Designing an antibody Fv against ClpS

The surface our antibody covers is mostly helical, with exposed hydrophobic side chains, several acidic residues and a loop bearing a histidine. It belongs to ClpS, the ATP-dependent Clp protease adapter protein from Rhodovibrio. Every structure here, and every gain, loss or tie, is computed rather than measured.

The target: MNEDIVTPKTDASSKTARPRMYKVLLHNDDYTPREFVVAVLYSVFGMHESKAYSVMMTAHQQGTALVAVYAKDIAETKAQEACDMARQEGHPLMLSTEPDT

The starting Fv: VH: EVQLVQSGAEVKKPGESLKISCKGSGYDFDDYAIGWVRQMPGKGLEWMGIIFTFVSYARYSPSFQGQVTISADKSISTAYLQWSSLKASDTAMYYCARIDVDLGGHALDIWGQGTMVTVSS VL: DIQMTQSPSTLSASVGDRVTITCRASQSVSDYLAWYQQRPGKAPKLLIYKASNLHSGVPSRFSGSGSGTEFTLTISSLQPDDFATYYCQHNRLGKGGMTFGQGTKVEIK

Predicted complex (target, then binder):
């Protein structure tokens, strides 16, 4: 059914269609249990065990770790979901967003 | 075949303890969380809580916090729901279900057959 | 907790009818919304995840839409196997429990 006639388009439309991307950062703290951090990375960010552990350890060693990059609204929603999980358990875990470049 | 197989029906008296099981097969148990859902006779579905099997970390719905214990033994691919002292109001069907974060959320993609728990004098 | 309210609670319909069920959340759940079907005496079955994605093996007559606080499940042409109870559930783990709607029973007219 789809009769696709490909018409070349100018670059102008593609340049205006690119959303600004945002980093989600995990911040180290001394109080949040490691098991909880891994559970958050799994459930909110879809990281399986080895990746979740790697990101957690990077935050431990470097103070922060890059979790993911998304469009602004998705990045903010996911960071807030993770923080909401933490507050419900009484943990100080912090995730933040900032522009990517 | 991805399956969750639950332990059989239970008939108990108030005050007794109970631990029911949910065994996963056909997939890597450690890659997926397990949720528990209650359905009282003739009623709708109620979310109870989740176990992140690979770290054995459980979170509970506020209504069920302190009422049950959710646990897992990943060496035998099994999650558990446990009461230390049953009440007649615990009479219900209990389902376990798998959560697959690769679906982009916490949707319950595979369900066990249910365990009927009846608590009566 | 986020409250999930379904409407209608009960719906009578005939084979071939278009059926629409609405689910409303007390606060935004973005697109973290799933729909389940439960036939009498059976375990629930996932139909739709992330508001609009059809789960593997679910017939194409089922569709979901919505975002934020208002969602719909549509059955384009009701079949005999579709007489069941349908539940929505939000999947925002950071907002307390992942609560279900109260259910919508679809009965034969």
């Amino acid at each position: 059914m789809n009769e696709d006639i490909v018409t070349p388009k100018t670059d102008a439309s593609s340049k205006t269609a690119r959303p600004r991307m945002y980093k989600v950062l995990l911040h180290n703290d001394d109080y949040t249990p490691r098991e909880f951090v891994v559970a958050v990375l799994y459930s909110v960010f879809g990281m399986h065990e080895s990746k979740a552990y790697s990101v957690m350890m990077t935050a431990h060693q470097q103070g922060t770790a890059l979790v993911a990059v998304y469009a602004k609204d998705i990045a903010e929603t996911k960071a807030q979901e993770a923080c909401d999980m933490a507050r419900q358990e009484g943990h100080p875990l912090m995730l933040s967003t900032e522009p990517d470049t | 075949e991805v399956q969750l197989v639950q332990s059989g029906a239970e008939v108990k008296k108030p005050g007794e303890s109970l631990k029911i099981s949910c065994k996963g097969s056909g997939y890597d148990f450690d890659d997926y969380a397990i949720g528990w859902v209650r359905q009282m006779p003739g009623k709708g579905l109620e979310w109870m809580g989740i176990i992140f099997t690979f770290v054995s970390y459980a979170r509970y719905s506020p209504s069920f916090q302190g009422q049950v214990t959710i646990s897992a033994d990943k060496s035998i691919s099994t999650a558990y729901l446990q009461w230390s002292s049953l009440k007649a109001s615990d009479t219900a069907m209990y389902y376990c279900a798998r959560i697959d974060v690769d679906l982009g959320g916490h949707a319950l993609d595979i369900w066990g057959q249910g365990t009927m728990v009846t608590v009566s004098s | 907790d986020i409250q999930m309210t379904q409407s209608p609670s009960t719906l009578s319909a005939s084979v071939g009818d278009r059926v629409t069920i609405t689910c409303r959340a007390s606060q935004s759940v973005s697109d973290y919304l799933a729909w389940y079907q439960q036939r009498p005496g059976k375990a629930p079955k996932l139909l739709i995840y992330k508001a609009s994605n059809l789960h593997s093996g679910v017939p194409s007559r089922f569709s979901g839409s919505g975002s934020g606080t208002e969602f719909t499940l549509t059955i384009s042409s009701l079949q005999p196997d579709d007489f069941a109870t349908y539940y929505c559930q939000h999947n925002r783990l950071g907002k307390g429990g992942m609560t279900f709607g109260q259910g919508t029973k679809v009965e034969i007219k």

Numbering is sequential along each chain. Binder residues carry the label VH or VL, and unlabelled residues are the target's. At the outset, the VH loops gather around Y42 and reach H48, while VL CDR-L3 meets the helix bearing E81, D84 and Q88. Each design makes one replacement in the best so far, the incumbent.

1. We begin in CDR-L3, with G to M at VL position 94. The calculation is indifferent, and the incumbent stays. Glycine's backbone hydrogen-bonds to E81 and Q88, whereas methionine simply rests against E81. The salt bridge from VL K95 to D84 also goes, so new packing may only offset lost polar contacts.

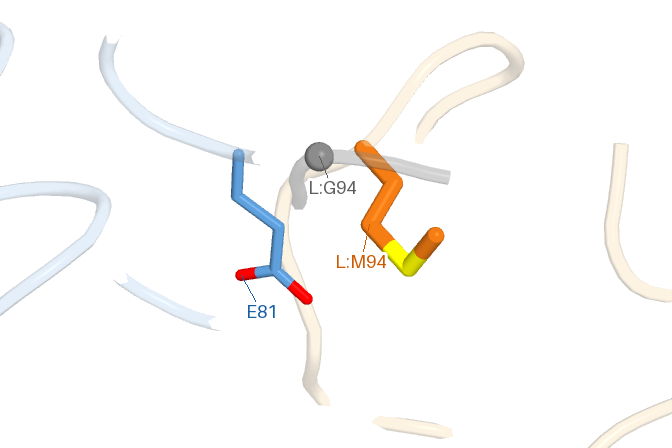
G to M at VL position 94 beside E81, with the old binder laid onto the new pose, the old side chain gray, the new orange and target residues blue. The close-ups each come from a single predicted structure, whose polar contacts are dashed; the discussion ignores those that don't recur across predictions.

2. Next comes F to N at VH position 52, in CDR-H2. It comes out about level and is not kept. Phenylalanine lies against A39, Y42 and S43, while asparagine hydrogen-bonds to E89 and the backbone of M85. The binder sits differently, so the tie does not show that the ring is dispensable in the original arrangement.

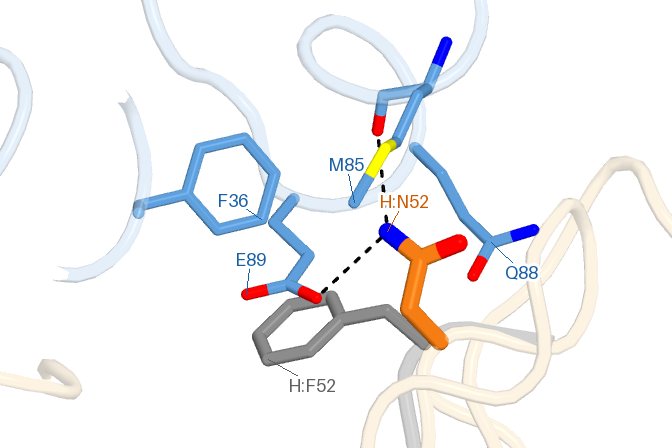
F to N at VH position 52, with F36, M85, Q88 and E89, the old binder laid onto the new pose.

3. In CDR-H3, D to R at VH position 102 is strongly disfavored by the calculation. Aspartate hydrogen-bonds to H48; with arginine, the binder cannot be placed reliably. A long, positive side chain is plausibly a poor substitute for a short acceptor beside histidine.

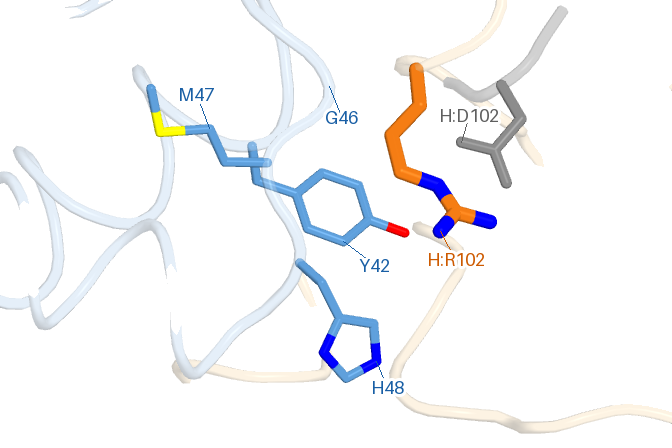
D to R at VH position 102, with Y42, G46, M47 and H48.

4. A to Y at VH position 33, in CDR-H1, is heavily disfavored. Alanine's backbone hydrogen-bonds to Y42, and the variant yields no trustworthy complex. Such a close approach may leave no room for a ring.

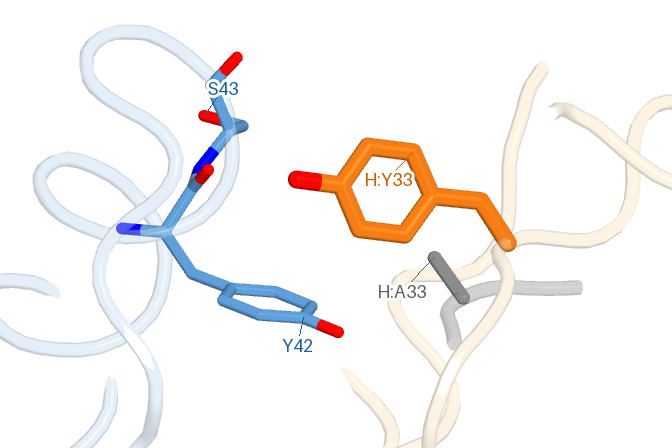
A to Y at VH position 33, beside Y42 and S43.

5. We return to CDR-H3 for D to Q at VH position 102. The calculation disfavors it, though less severely than arginine. Glutamine could in principle hydrogen-bond to H48, but it is longer than aspartate and uncharged. The binder's placement is too uncertain to tell us what it touches.

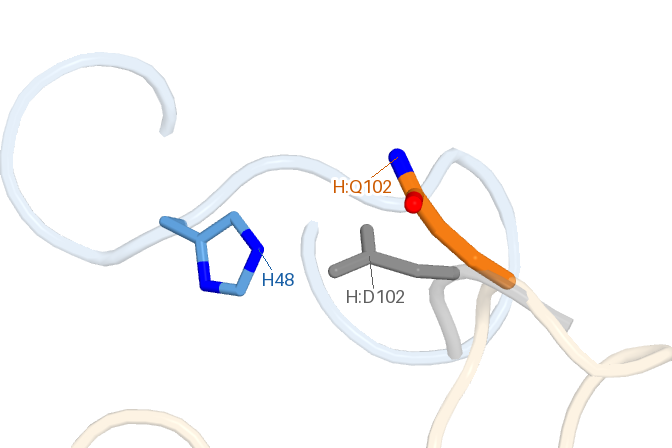
D to Q at VH position 102 near H48, the variant laid onto the earlier pose.

6. G to S at VL position 94 is neither favored nor disfavored, so glycine remains. Serine keeps the backbone hydrogen bond to Q88 and exchanges the one to E81 for packing, apparently an even trade.

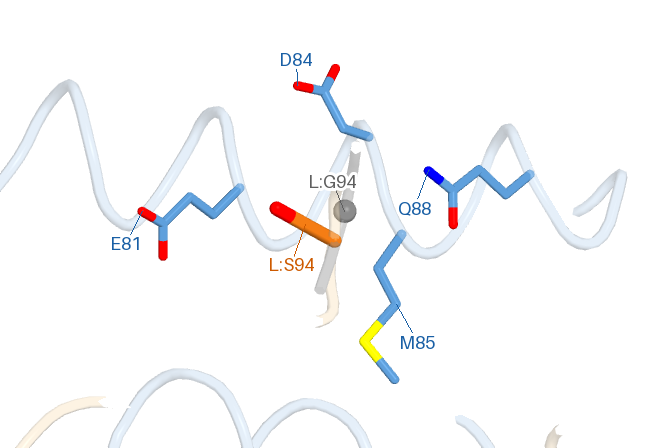
G to S at VL position 94, with E81, D84, M85 and Q88.

7. Now take D to T at VH position 102. This design is strongly disfavored and gives no dependable structure. Threonine is short and polar, yet it cannot stand in for aspartate opposite H48. Together with arginine and glutamine, it suggests that the negative charge matters, perhaps along with aspartate's shape.

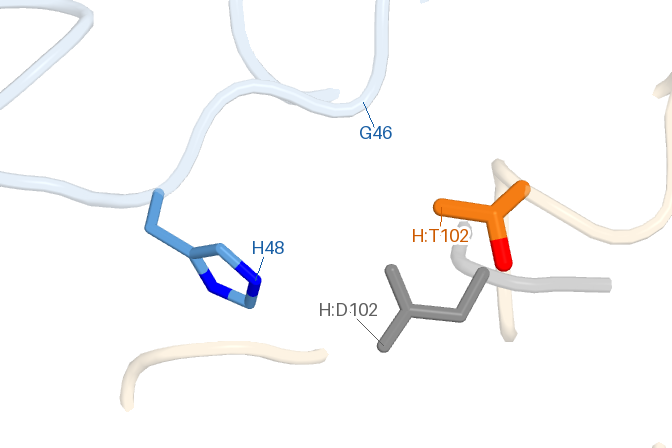
D to T at VH position 102, beside G46 and H48.

8. G to K at VL position 96 is favored by the calculation and becomes the incumbent. Glycine's backbone hydrogen-bonds to Q88, which lysine only grazes. Elsewhere, VH D102 settles against H48, VL Y32 against E81 and VL L93 against S43, while VH D31 loses its hydrogen bond to Y42 and VL K95 its salt bridge to D84. Positive charge may suit this acidic helix, but lysine's own contacts do not explain the gain.

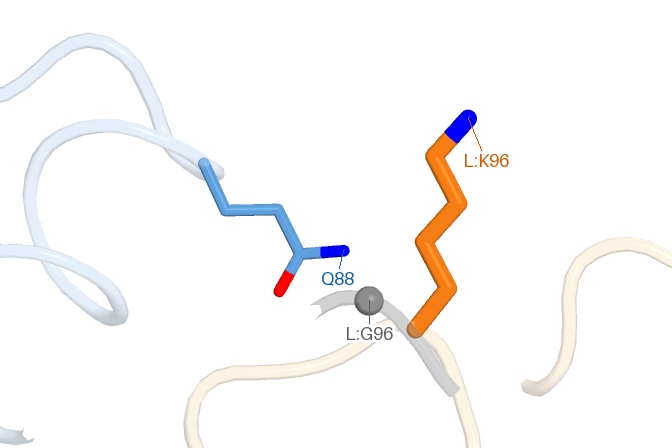
G to K at VL position 96, beside Q88.

9. In the same loop comes L to P at VL position 93. The calculation favors it, and we carry it forward. Leucine touches S43; proline touches V44 as well. VL K96 now forms a salt bridge with E89, and VH Y57 hydrogen-bonds to that glutamate, though VL Y32 leaves E81. Proline restricts the backbone and may hold the loop in a shape that brings the lysine into play.

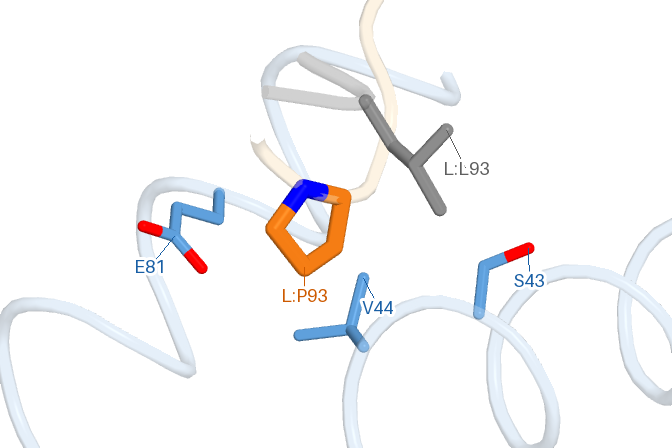
L to P at VL position 93, with S43, V44 and E81.

10. Over in CDR-H2, V to R at VH position 55 is disfavored. Valine sits against E35 and V38. Arginine makes a salt bridge with E35 and reaches Y53, but gives up V38, and neighboring VH F54 loses V38 and Y42. The charge pair, even with new hydrogen bonds from VH D31, seems not to repay the lost hydrophobic packing.

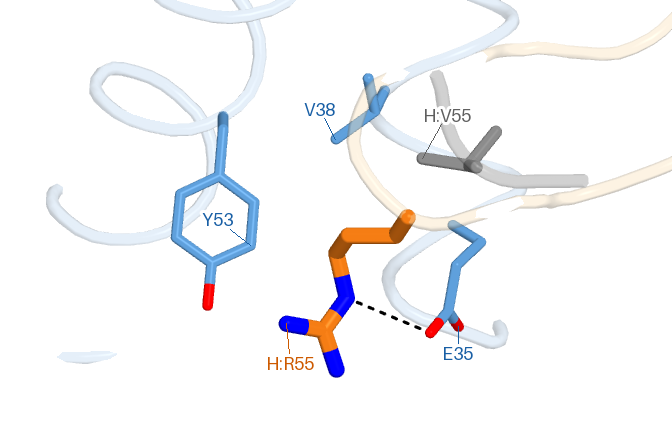
V to R at VH position 55, with E35, V38 and Y53.

11. The next replacement is A to W at VH position 33, which the calculation strongly disfavors. In the incumbent, alanine both nestles against Y42 and hydrogen-bonds to it through the backbone. With tryptophan, as with tyrosine, no reliable placement emerges, and crowding is the likely reason.

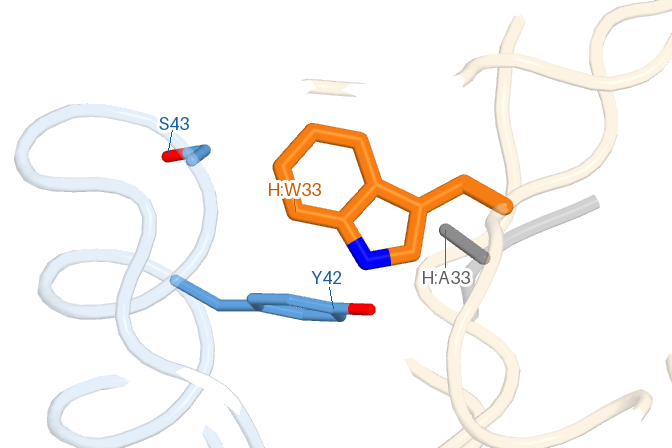
A to W at VH position 33, beside Y42 and S43.

12. V to I at VH position 101, in CDR-H3, makes no appreciable difference, and valine stays. Isoleucine keeps valine's contacts with Y42 and G46 and extends to M47 and H48. Touching more of the target does not by itself improve a design.

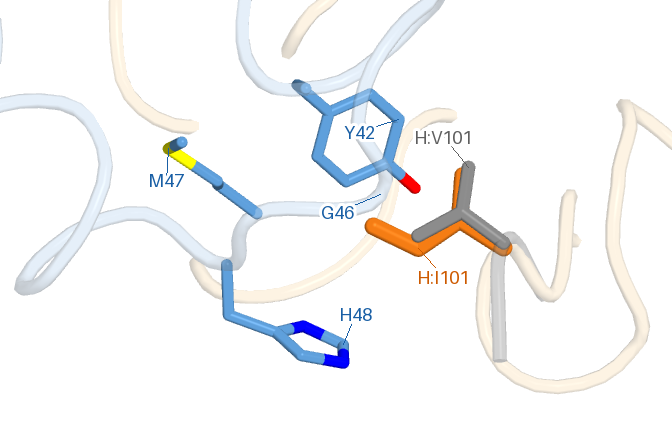
V to I at VH position 101, with Y42, G46, M47 and H48.

13. Back in CDR-L3, G to A at VL position 94 is favored, giving a new incumbent. By this stage, glycine only brushes M85 and Q88. Alanine fits against E81, D84 and M85, and its backbone hydrogen-bonds to E81. VL K96 gains a backbone hydrogen bond to Q88, although VH D31 and VH Y57 lose hydrogen bonds. A methyl group may be enough to seat the loop on the helix. Methionine and serine predate the other loop replacements, so they are not a direct comparison.

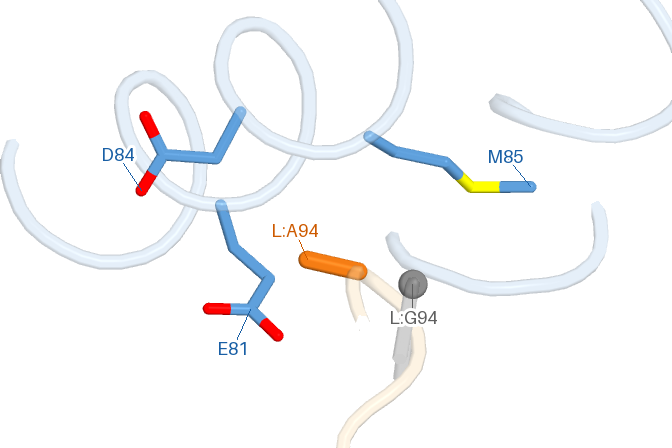
G to A at VL position 94, with E81, D84 and M85.

14. For Y to L at VH position 57, in CDR-H2, the calculation has no preference, and tyrosine is retained. The ring spans E35, F36 and A39, while leucine reaches only F36. Elsewhere, VL K50 gains a salt bridge with E3 and VL K96 loses its hydrogen bond to Q88. Either covering F36 suffices or these shifts cancel.

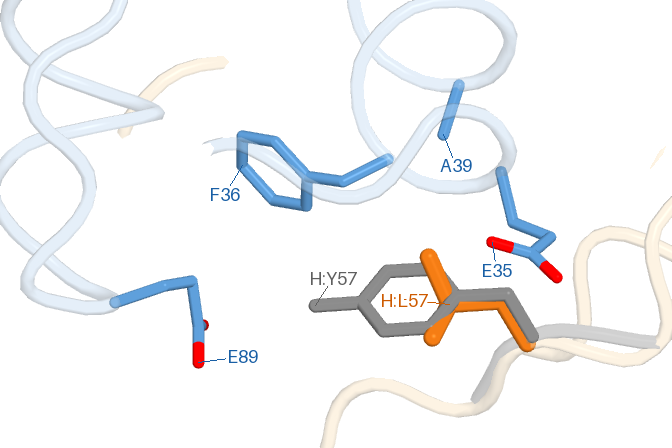
Y to L at VH position 57, with E35, F36, A39 and E89.

15. R to K at VH position 59, also in CDR-H2, is strongly disfavored by the calculation. Arginine lies along M85 and forms a salt bridge with E89; lysine scarcely reaches M85, Q88 or E89. VL P93 also loses V44 and E81, and VL A94 its hydrogen bond to E81. The charge is unchanged, so arginine's reach and flat guanidinium group probably make the difference.

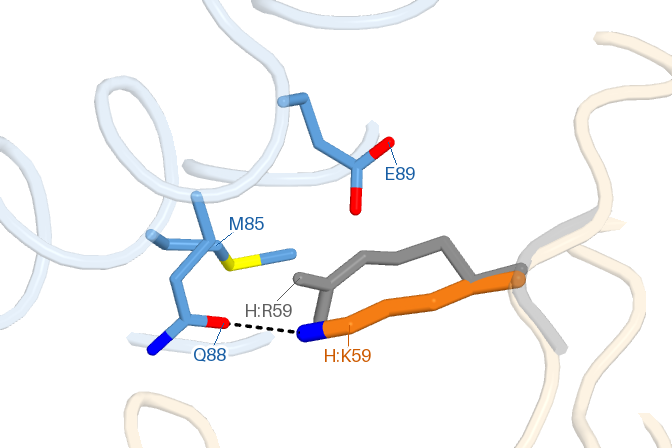
R to K at VH position 59, with M85, Q88 and E89.

The best overall is design 13, which combines L to P at VL position 93, G to A at VL position 94 and G to K at VL position 96. The calculation strongly favors it over the start and predicts its interface with confidence.

Its sequence: VH: EVQLVQSGAEVKKPGESLKISCKGSGYDFDDYAIGWVRQMPGKGLEWMGIIFTFVSYARYSPSFQGQVTISADKSISTAYLQWSSLKASDTAMYYCARIDVDLGGHALDIWGQGTMVTVSS VL: DIQMTQSPSTLSASVGDRVTITCRASQSVSDYLAWYQQRPGKAPKLLIYKASNLHSGVPSRFSGSGSGTEFTLTISSLQPDDFATYYCQHNRPAKKGMTFGQGTKVEIK

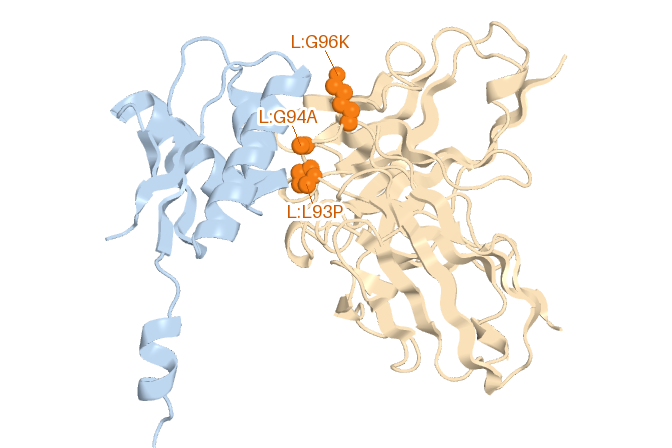
The final complex, with the target pale blue, the binder pale orange and side chains that differ from the start as orange spheres.

So what does this target want? Around Y42 and H48, the predictions favor a small alanine at VH position 33 and aspartate at VH position 102. Hydrophobic residues at VH positions 52, 54, 55 and 57 cover the helix from E35 to Y42, with leucine tolerated at VH position 57, as is isoleucine at nearby VH position 101. Along the acidic helix, they favor arginine at VH position 59 and lysine at VL position 96 facing E89, with proline and alanine at VL positions 93 and 94 lying close to E81.

The predictions argue against large rings at VH position 33, giving up the carboxylate at VH position 102, trading packing for charge at VH position 55, and treating lysine as arginine's equal at VH position 59.